An arginine, long and positively charged, stands among the leucines on a helical face of the chaperone modulatory protein CbpM from Acidocella. That face is part of the target site for a 77-residue minibinder, made of two helices joined by a loop.

Target sequence: MMDFESLHISGLDEAELGGWIEAAWVRARGAQGAWQFEAVDVARIRLIQTLRHDLEIGEAAMPVVLSLLDQLYELRRNAAKLNAALASLPPEAREAILDKLNK

Starting binder: SSSRERRILQAIARLFRLDEKALLIQFADVIAEIPDDSDDDDDSEEEAEAVAAAFKVVLGLFRRARRSAEDAVRRYA

Backbone model:
Amino acid sequence: MMDFESLHISGLDEAELGGWIEAAWVRARGAQGAWQFEAVDVARIRLIQTLRHDLEIGEAAMPVVLSLLDQLYELRRNAAKLNAALASLPPEAREAILDKLNK
Amino acid sequence: SSSRERRILQAIARLFRLDEKALLIQFADVIAEIPDDSDDDDDSEEEAEAVAAAFKVVLGLFRRARRSAEDAVRRYA
Repeated sequence: MMDFESLHISGLDEAELGGWIEAAWVRARGAQGAWQFEAVDVARIRLIQTLRHDLEIGEAAMPVVLSLLDQLYELRRNAAKLNAALASLPPEAREAILDKLNK
Repeated sequence: SSSRERRILQAIARLFRLDEKALLIQFADVIAEIPDDSDDDDDSEEEAEAVAAAFKVVLGLFRRARRSAEDAVRRYA
């Protein structure tokens, strides 16, 4: 878990980060002045900082950009689960799958 | 809308397209490794149908998300 002071992200102040948390762009544990972040949440903060400040993406576009990125990650997880399920099947079942998809 | 927003949305749409292609290739590669065994039984047939249905659902979701990203590009054009 990391707190705000530990992030060392250039140009990010705690008030702006609080606004992102309130908008649900990133999650956090704790309360204002004492936020705690997991590694995945820190990565998301860095992404939002890059989009907003390095790439200067407008605030109005941020919900749609983040929503599409969320969908991308979710679909990648679903594809990984599907491939794992396929790999766990006996060989005979794989031929039947091909038959179902091609007919 | 600005060219910055359009460029990032175009990049996201391309990622959906690449991920869709990767899904198709990965699925085809695993299927191609199946031995030639034509015996059917009820348990194997049911599971094969469930996996095929899940693949079609996931592929459809990728295609819908790609179209949604392309529509967002047009809104910020």

All structures and outcomes here come from a structural model, and however plausible, none has been checked by experiment. Every substitution is in the binder, and each mutant is compared with the parent, the best design up to that point.

Q: What happens with serine in place of Ala65 and phenylalanine in place of Tyr76, both in the second helix?

A: The predicted effect is negative. In the parent, Ala65 grazes the target's Gln71 and Leu75, while Tyr76 rests on the target's Ala61. One substitution adds a hydroxyl and the other removes one, but the mutant cannot be placed reliably on the target, and neither can be singled out. The parent stays.

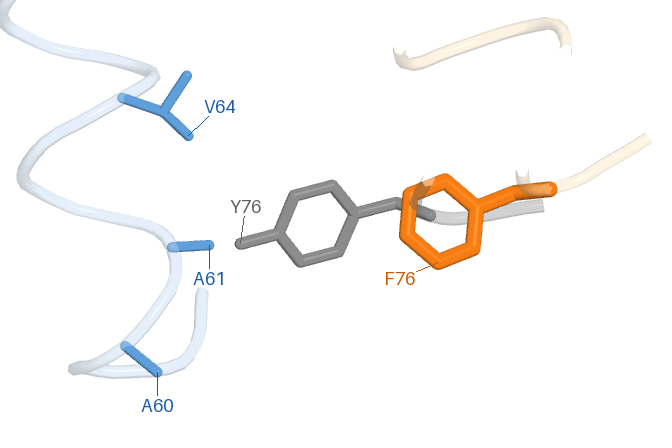
Phenylalanine (orange) in place of Tyr76 (gray), overlaid on the parent's pose, with target residues Ala60, Ala61 and Val64 in blue. The close-ups each come from a single predicted structure, whose polar contacts are dashed; the text goes by what most predictions agree on, which may be fewer bonds.

Q: What about glutamate in place of Leu15 in the first helix, with alanine in place of Asp37 in the loop?

A: Computed binding goes up. Glu15 keeps the leucine's contact with the target's Leu72 and adds a salt bridge to the target's Arg76, although the binder's Phe16 loses touch with target Leu75. Glutamate can offer its carbon stem to a leucine and its charged tip to an arginine. Position 37 has no lasting target contact either way, so the bridge is the likelier cause, though it is not tested alone. Both substitutions are carried forward.

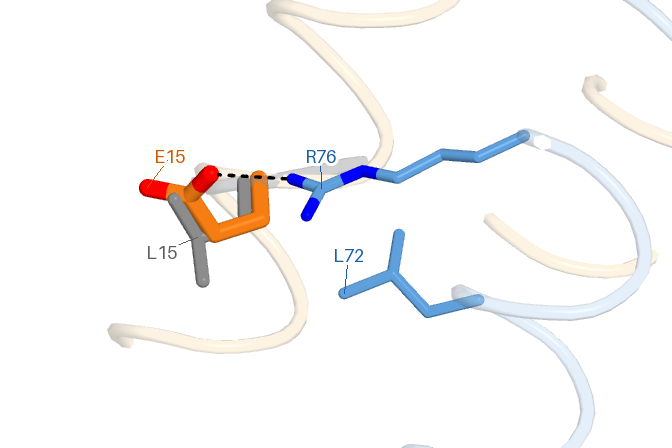
Glutamate in place of Leu15, with the target's Leu72 and Arg76.

Q: How does leucine in place of Phe27, in the first helix, fare?

A: It is predicted to be harmful. The phenylalanine ring lies against the target's Leu86, Ile97 and Leu101, whereas leucine reaches both leucines but misses Ile97. This hydrophobic patch apparently needs a side chain large enough to span it. Phe27 stays.

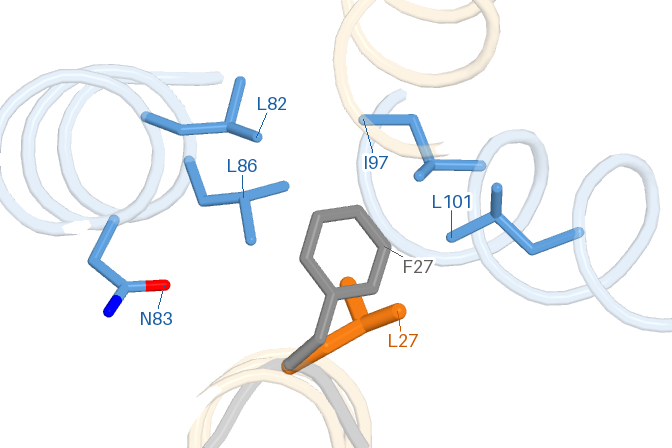
Leucine in place of Phe27, with the target's Leu86, Ile97 and Leu101.

Q: Suppose the binder has arginine in place of Ile31 in the first helix and lysine in place of Glu45 in the second. What follows?

A: Computed binding goes down sharply. The parent's Ile31 nestles against the target's Ile97 and Leu98, and Glu45 only brushes target Ala96. The mutant has no dependable bound structure. A charge forced against hydrophobic side chains is a plausible cause, but the charge reversal at 45 may contribute. Neither is kept.

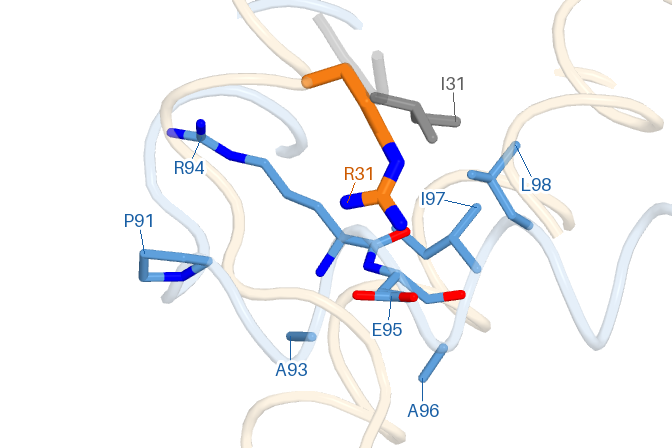
Arginine in place of Ile31, overlaid on the parent's pose, with the target's Arg94, Ile97 and Leu98.

Q: What does alanine in place of Arg4, near the start of the first helix, do?

A: The predicted effect is positive. Arg4 leans on the target's Glu56 and forms a salt bridge with it, while alanine only skims the target's Leu55, Glu56 and Ile57. A backbone-to-backbone hydrogen bond appears between the binder's Ser1 and target Glu56. Perhaps the smaller side chain lets the helix tip settle closer, and an exposed salt bridge is often worth little. Ala4 joins the parent.

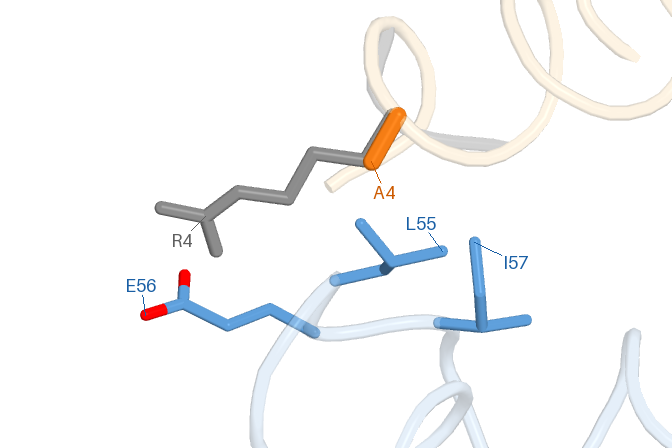
Alanine in place of Arg4, with the target's Leu55, Glu56 and Ile57.

Q: And phenylalanine in place of Glu5, the neighboring residue?

A: This is predicted to be very harmful. Glu5 lies against the target's Ile57 and Ala61 and hydrogen-bonds to the backbone of target Gly58. A phenyl ring cannot make that bond and is bulkier, and either fact could explain why the model finds no convincing placement. Glu5 is retained.

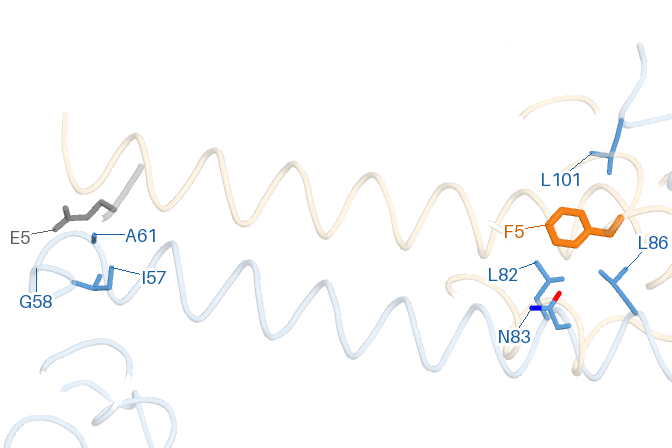
Phenylalanine in place of Glu5, overlaid on the parent's pose, with the target's Ile57, Gly58 and Ala61.

Q: What is the effect of proline in place of Ile12, within the first helix?

A: Computed binding goes down steeply. Ile12 fits against the target's Leu68 and Leu69, and with proline the binder's position becomes uncertain. Proline has less hydrophobic reach and lacks the backbone hydrogen a helix needs, so it probably damages both the contact and the helix. The parent is unchanged.

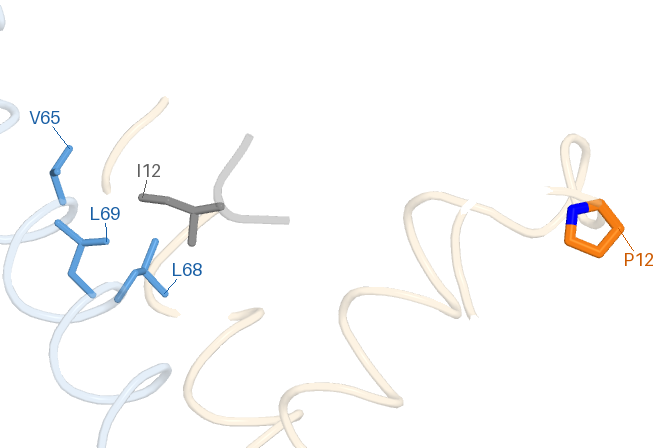
Proline in place of Ile12, overlaid on the parent's pose, with the target's Val65, Leu68 and Leu69.

Q: How does the binder respond to glutamate in place of Phe16, a turn further along?

A: The predicted effect is strongly negative. Phe16 covers the target's Gln71 and Leu72, and the mutant yields no trustworthy complex. Unlike its neighbor at 15, a glutamate here would presumably be partly buried without a positive partner, and the broad ring surface is lost too. Phe16 remains.

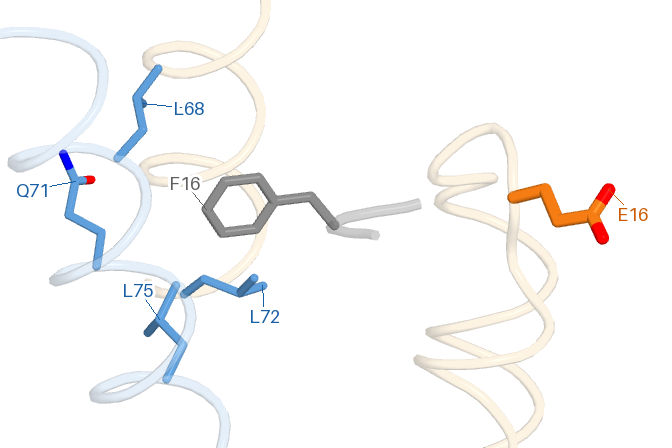
Glutamate in place of Phe16, overlaid on the parent's pose, with the target's Leu68, Gln71, Leu72 and Leu75.

Q: What comes of glutamine in place of Ser68, in the second helix?

A: The substitution is predicted to be helpful. Serine makes only glancing contact with the target's Leu68, but the longer glutamine hydrogen-bonds to the target's Gln71, a natural pairing of amides. Elsewhere, the binder's Ile34 and Ala48 gain contacts with target Glu95 and Ala96, respectively, while the binder loses its Ser1 backbone bond and a salt bridge from Glu49 to target Lys100. The new hydrogen bond is the most direct explanation, though those shifts may matter. Gln68 is carried forward.

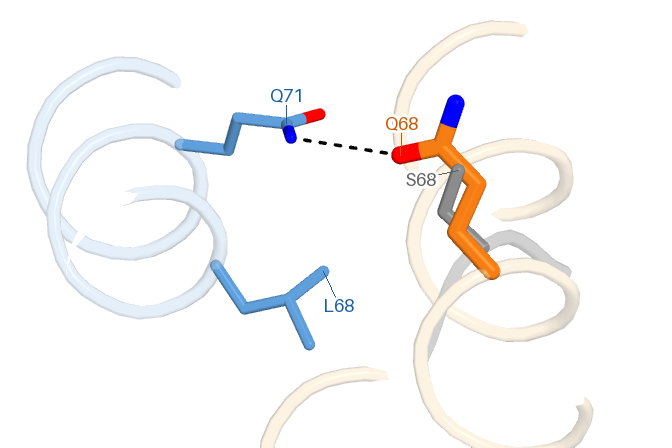
Glutamine in place of Ser68, with the target's Leu68 and Gln71.

Q: What about isoleucine in place of Glu15, together with tryptophan in place of Ser44 at the start of the second helix?

A: Computed binding goes down by a wide margin. Ile15 still touches the target's Leu72, but the salt bridge to target Arg76 is gone. Trp44 keeps the serine's contact with target Ala93 and adds target Pro90, and the binder's Phe16 regains target Leu75. The added hydrophobic contact evidently does not compensate. This fits a useful role for the bridge, although the bulky tryptophan may carry its own cost. Both are discarded.

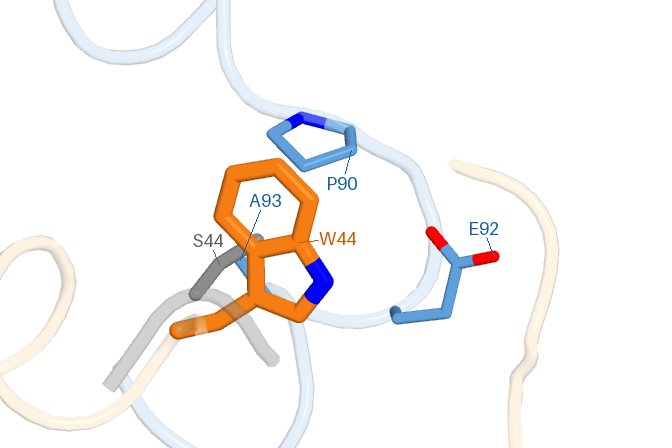
Tryptophan in place of Ser44, with the target's Pro90, Glu92 and Ala93.

Q: What happens with lysine in place of Phe27 and, in the second helix, leucine in place of Phe55?

A: The pair is predicted to be severely harmful. Lys27 abandons the target's Leu86, Ile97 and Leu101 and lies against target Asn102 instead. Leu55 preserves the contacts with target Leu82 and Leu101. The binder's Ile31, Ile34 and Pro35 also lose their respective contacts with target Leu98, Glu95 and Pro91. Since even leucine falls short at 27, the lysine is the main suspect, but Leu55 is not cleared. Both phenylalanines stay.

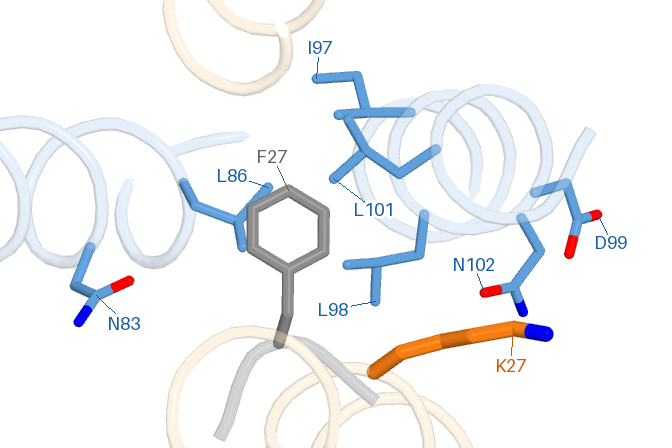
Lysine in place of Phe27, with the target's Leu86, Ile97, Leu101 and Asn102.

Q: How do valine in place of Leu9 in the first helix and arginine in place of Phe62 in the second fare together?

A: The predicted effect is heavily negative. In the parent, Leu9 meets the target's Val65, and Phe62 sits on the target's Leu75 and Ala79. The model cannot settle on a bound arrangement for the mutant. Valine is shorter and less suited to a helix, while arginine would bring positive charge to a hydrophobic surface near target Arg76. Either could be responsible, and neither is adopted.

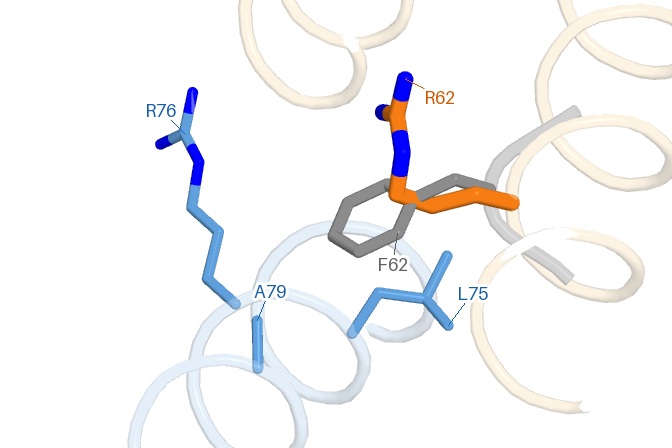
Arginine in place of Phe62, with the target's Leu75, Arg76 and Ala79.

Q: What follows from alanine in place of Glu49 and leucine in place of Tyr76, both in the second helix?

A: Computed binding goes down greatly. The parent's Glu49 lies along the target's Lys100 and its Tyr76 against target Ala61, but the mutant's placement is unreliable. Both replacements tried for Tyr76 accompany a loss, which suggests that the tyrosine matters, though neither is made alone. Removing an acid beside a target lysine may also hurt. The parent stands.

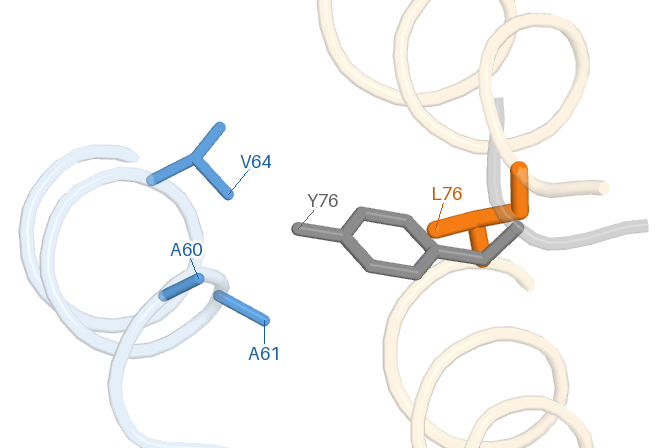
Leucine in place of Tyr76, with the target's Ala60, Ala61 and Val64.

Q: What about asparagine in place of Val30 in the first helix, combined with serine in place of Ala65?

A: Together they are predicted to be helpful. Val30 touches the target's Leu86 and Arg94, while Asn30 keeps the Leu86 contact and hydrogen-bonds to target Asn83. Where Ala65 merely grazes the target, Ser65 sits against target Gln71 and hydrogen-bonds to it. The binder's Ile31 also gains target Leu86, and its Asp36 forms a salt bridge with target Arg94, while its Ile12 and Ile34 lose target Leu68 and Glu95, respectively.

Small polar groups seem to suit these target amides, though the credit cannot be divided. The result also points to phenylalanine at 76 as the trouble in the first mutant, but the parent has changed since then. Asn30 and Ser65 are both kept.

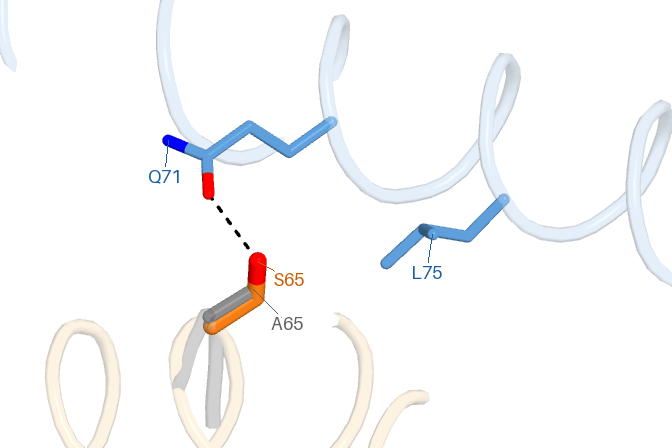
Serine in place of Ala65, with the target's Gln71 and Leu75.

Q: What does leucine in place of Glu5 do?

A: Its predicted effect is markedly negative. Leucine is close to glutamate in size and could in principle cover the target's Ile57 and Ala61, yet no credible complex emerges. Like phenylalanine, it cannot hydrogen-bond to the backbone of target Gly58, so losing the polar tip explains both results better than bulk does. Glu5 stays.

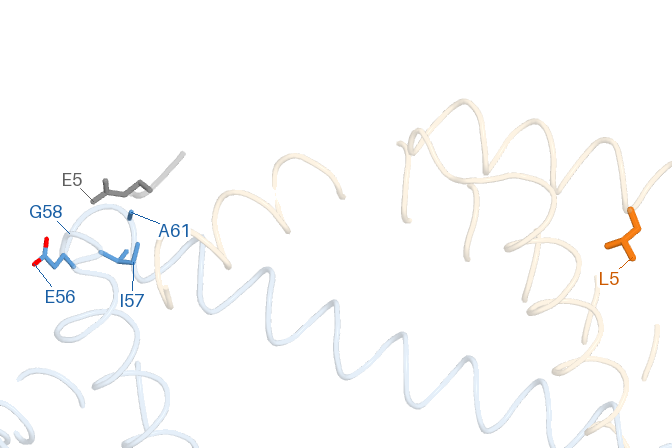
Leucine in place of Glu5, overlaid on the parent's pose, with the target's Ile57, Gly58 and Ala61.

Q: And glutamine in place of Leu61, in the second helix?

A: It is predicted to be harmless, with computed binding about level. Both side chains rest on the target's Leu75. Glutamine's carbon stem probably supplies enough contact, and its amide finds no hydrogen-bond partner on the target. With no clear gain, Leu61 is kept.

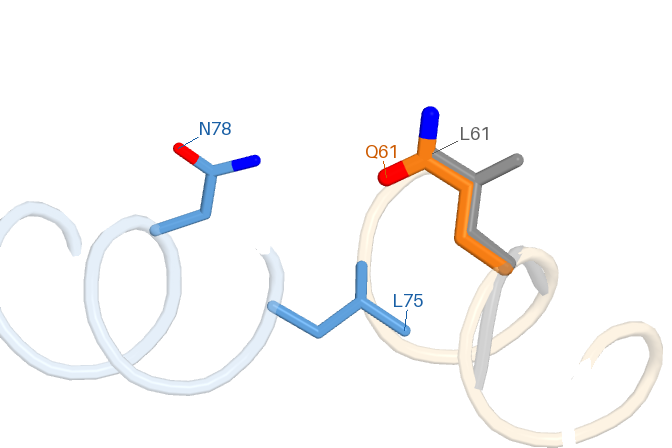
Glutamine in place of Leu61, with the target's Leu75 and Asn78.

The best design overall carries Ala4, Glu15, Asn30, Ala37, Ser65 and Gln68. Its predicted binding is far better than that of the starting binder, and its interface is modelled with confidence.

Final binder: SSSAERRILQAIAREFRLDEKALLIQFADNIAEIPDASDDDDDSEEEAEAVAAAFKVVLGLFRRSRRQAEDAVRRYA

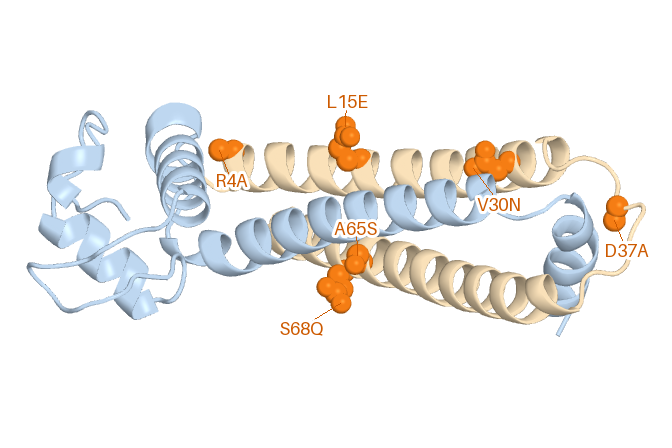
The whole final complex, with the target in pale blue, the binder in pale orange and side chains that differ from the start as orange spheres.

For this target, the predictions favor a hydrophobic core with polar partners at specific points. The binder's Ile12 and Phe16 cover target Leu69 and Leu72, and its Phe27 and Ile31 fill the patch around target Leu86, Ile97, Leu98 and Leu101, where position 27 prefers the large ring to leucine. Leu9, Phe55, Phe62 and Tyr76 extend the binder's contact surface and appear worth keeping, though they are changed only in pairs.

Among the binder's polar positions, the predictions favor glutamate at 5 for the backbone of target Gly58, and glutamine at 68 for target Gln71. With less certainty, they favor glutamate at 15 for target Arg76, asparagine at 30 for target Asn83, and serine at 65 for target Gln71. Position 4 does better with alanine than arginine, and position 61 accepts leucine or glutamine. The computed results argue against charges in the hydrophobic core, proline within the first helix, and hydrophobic replacements that give up a well-placed polar contact.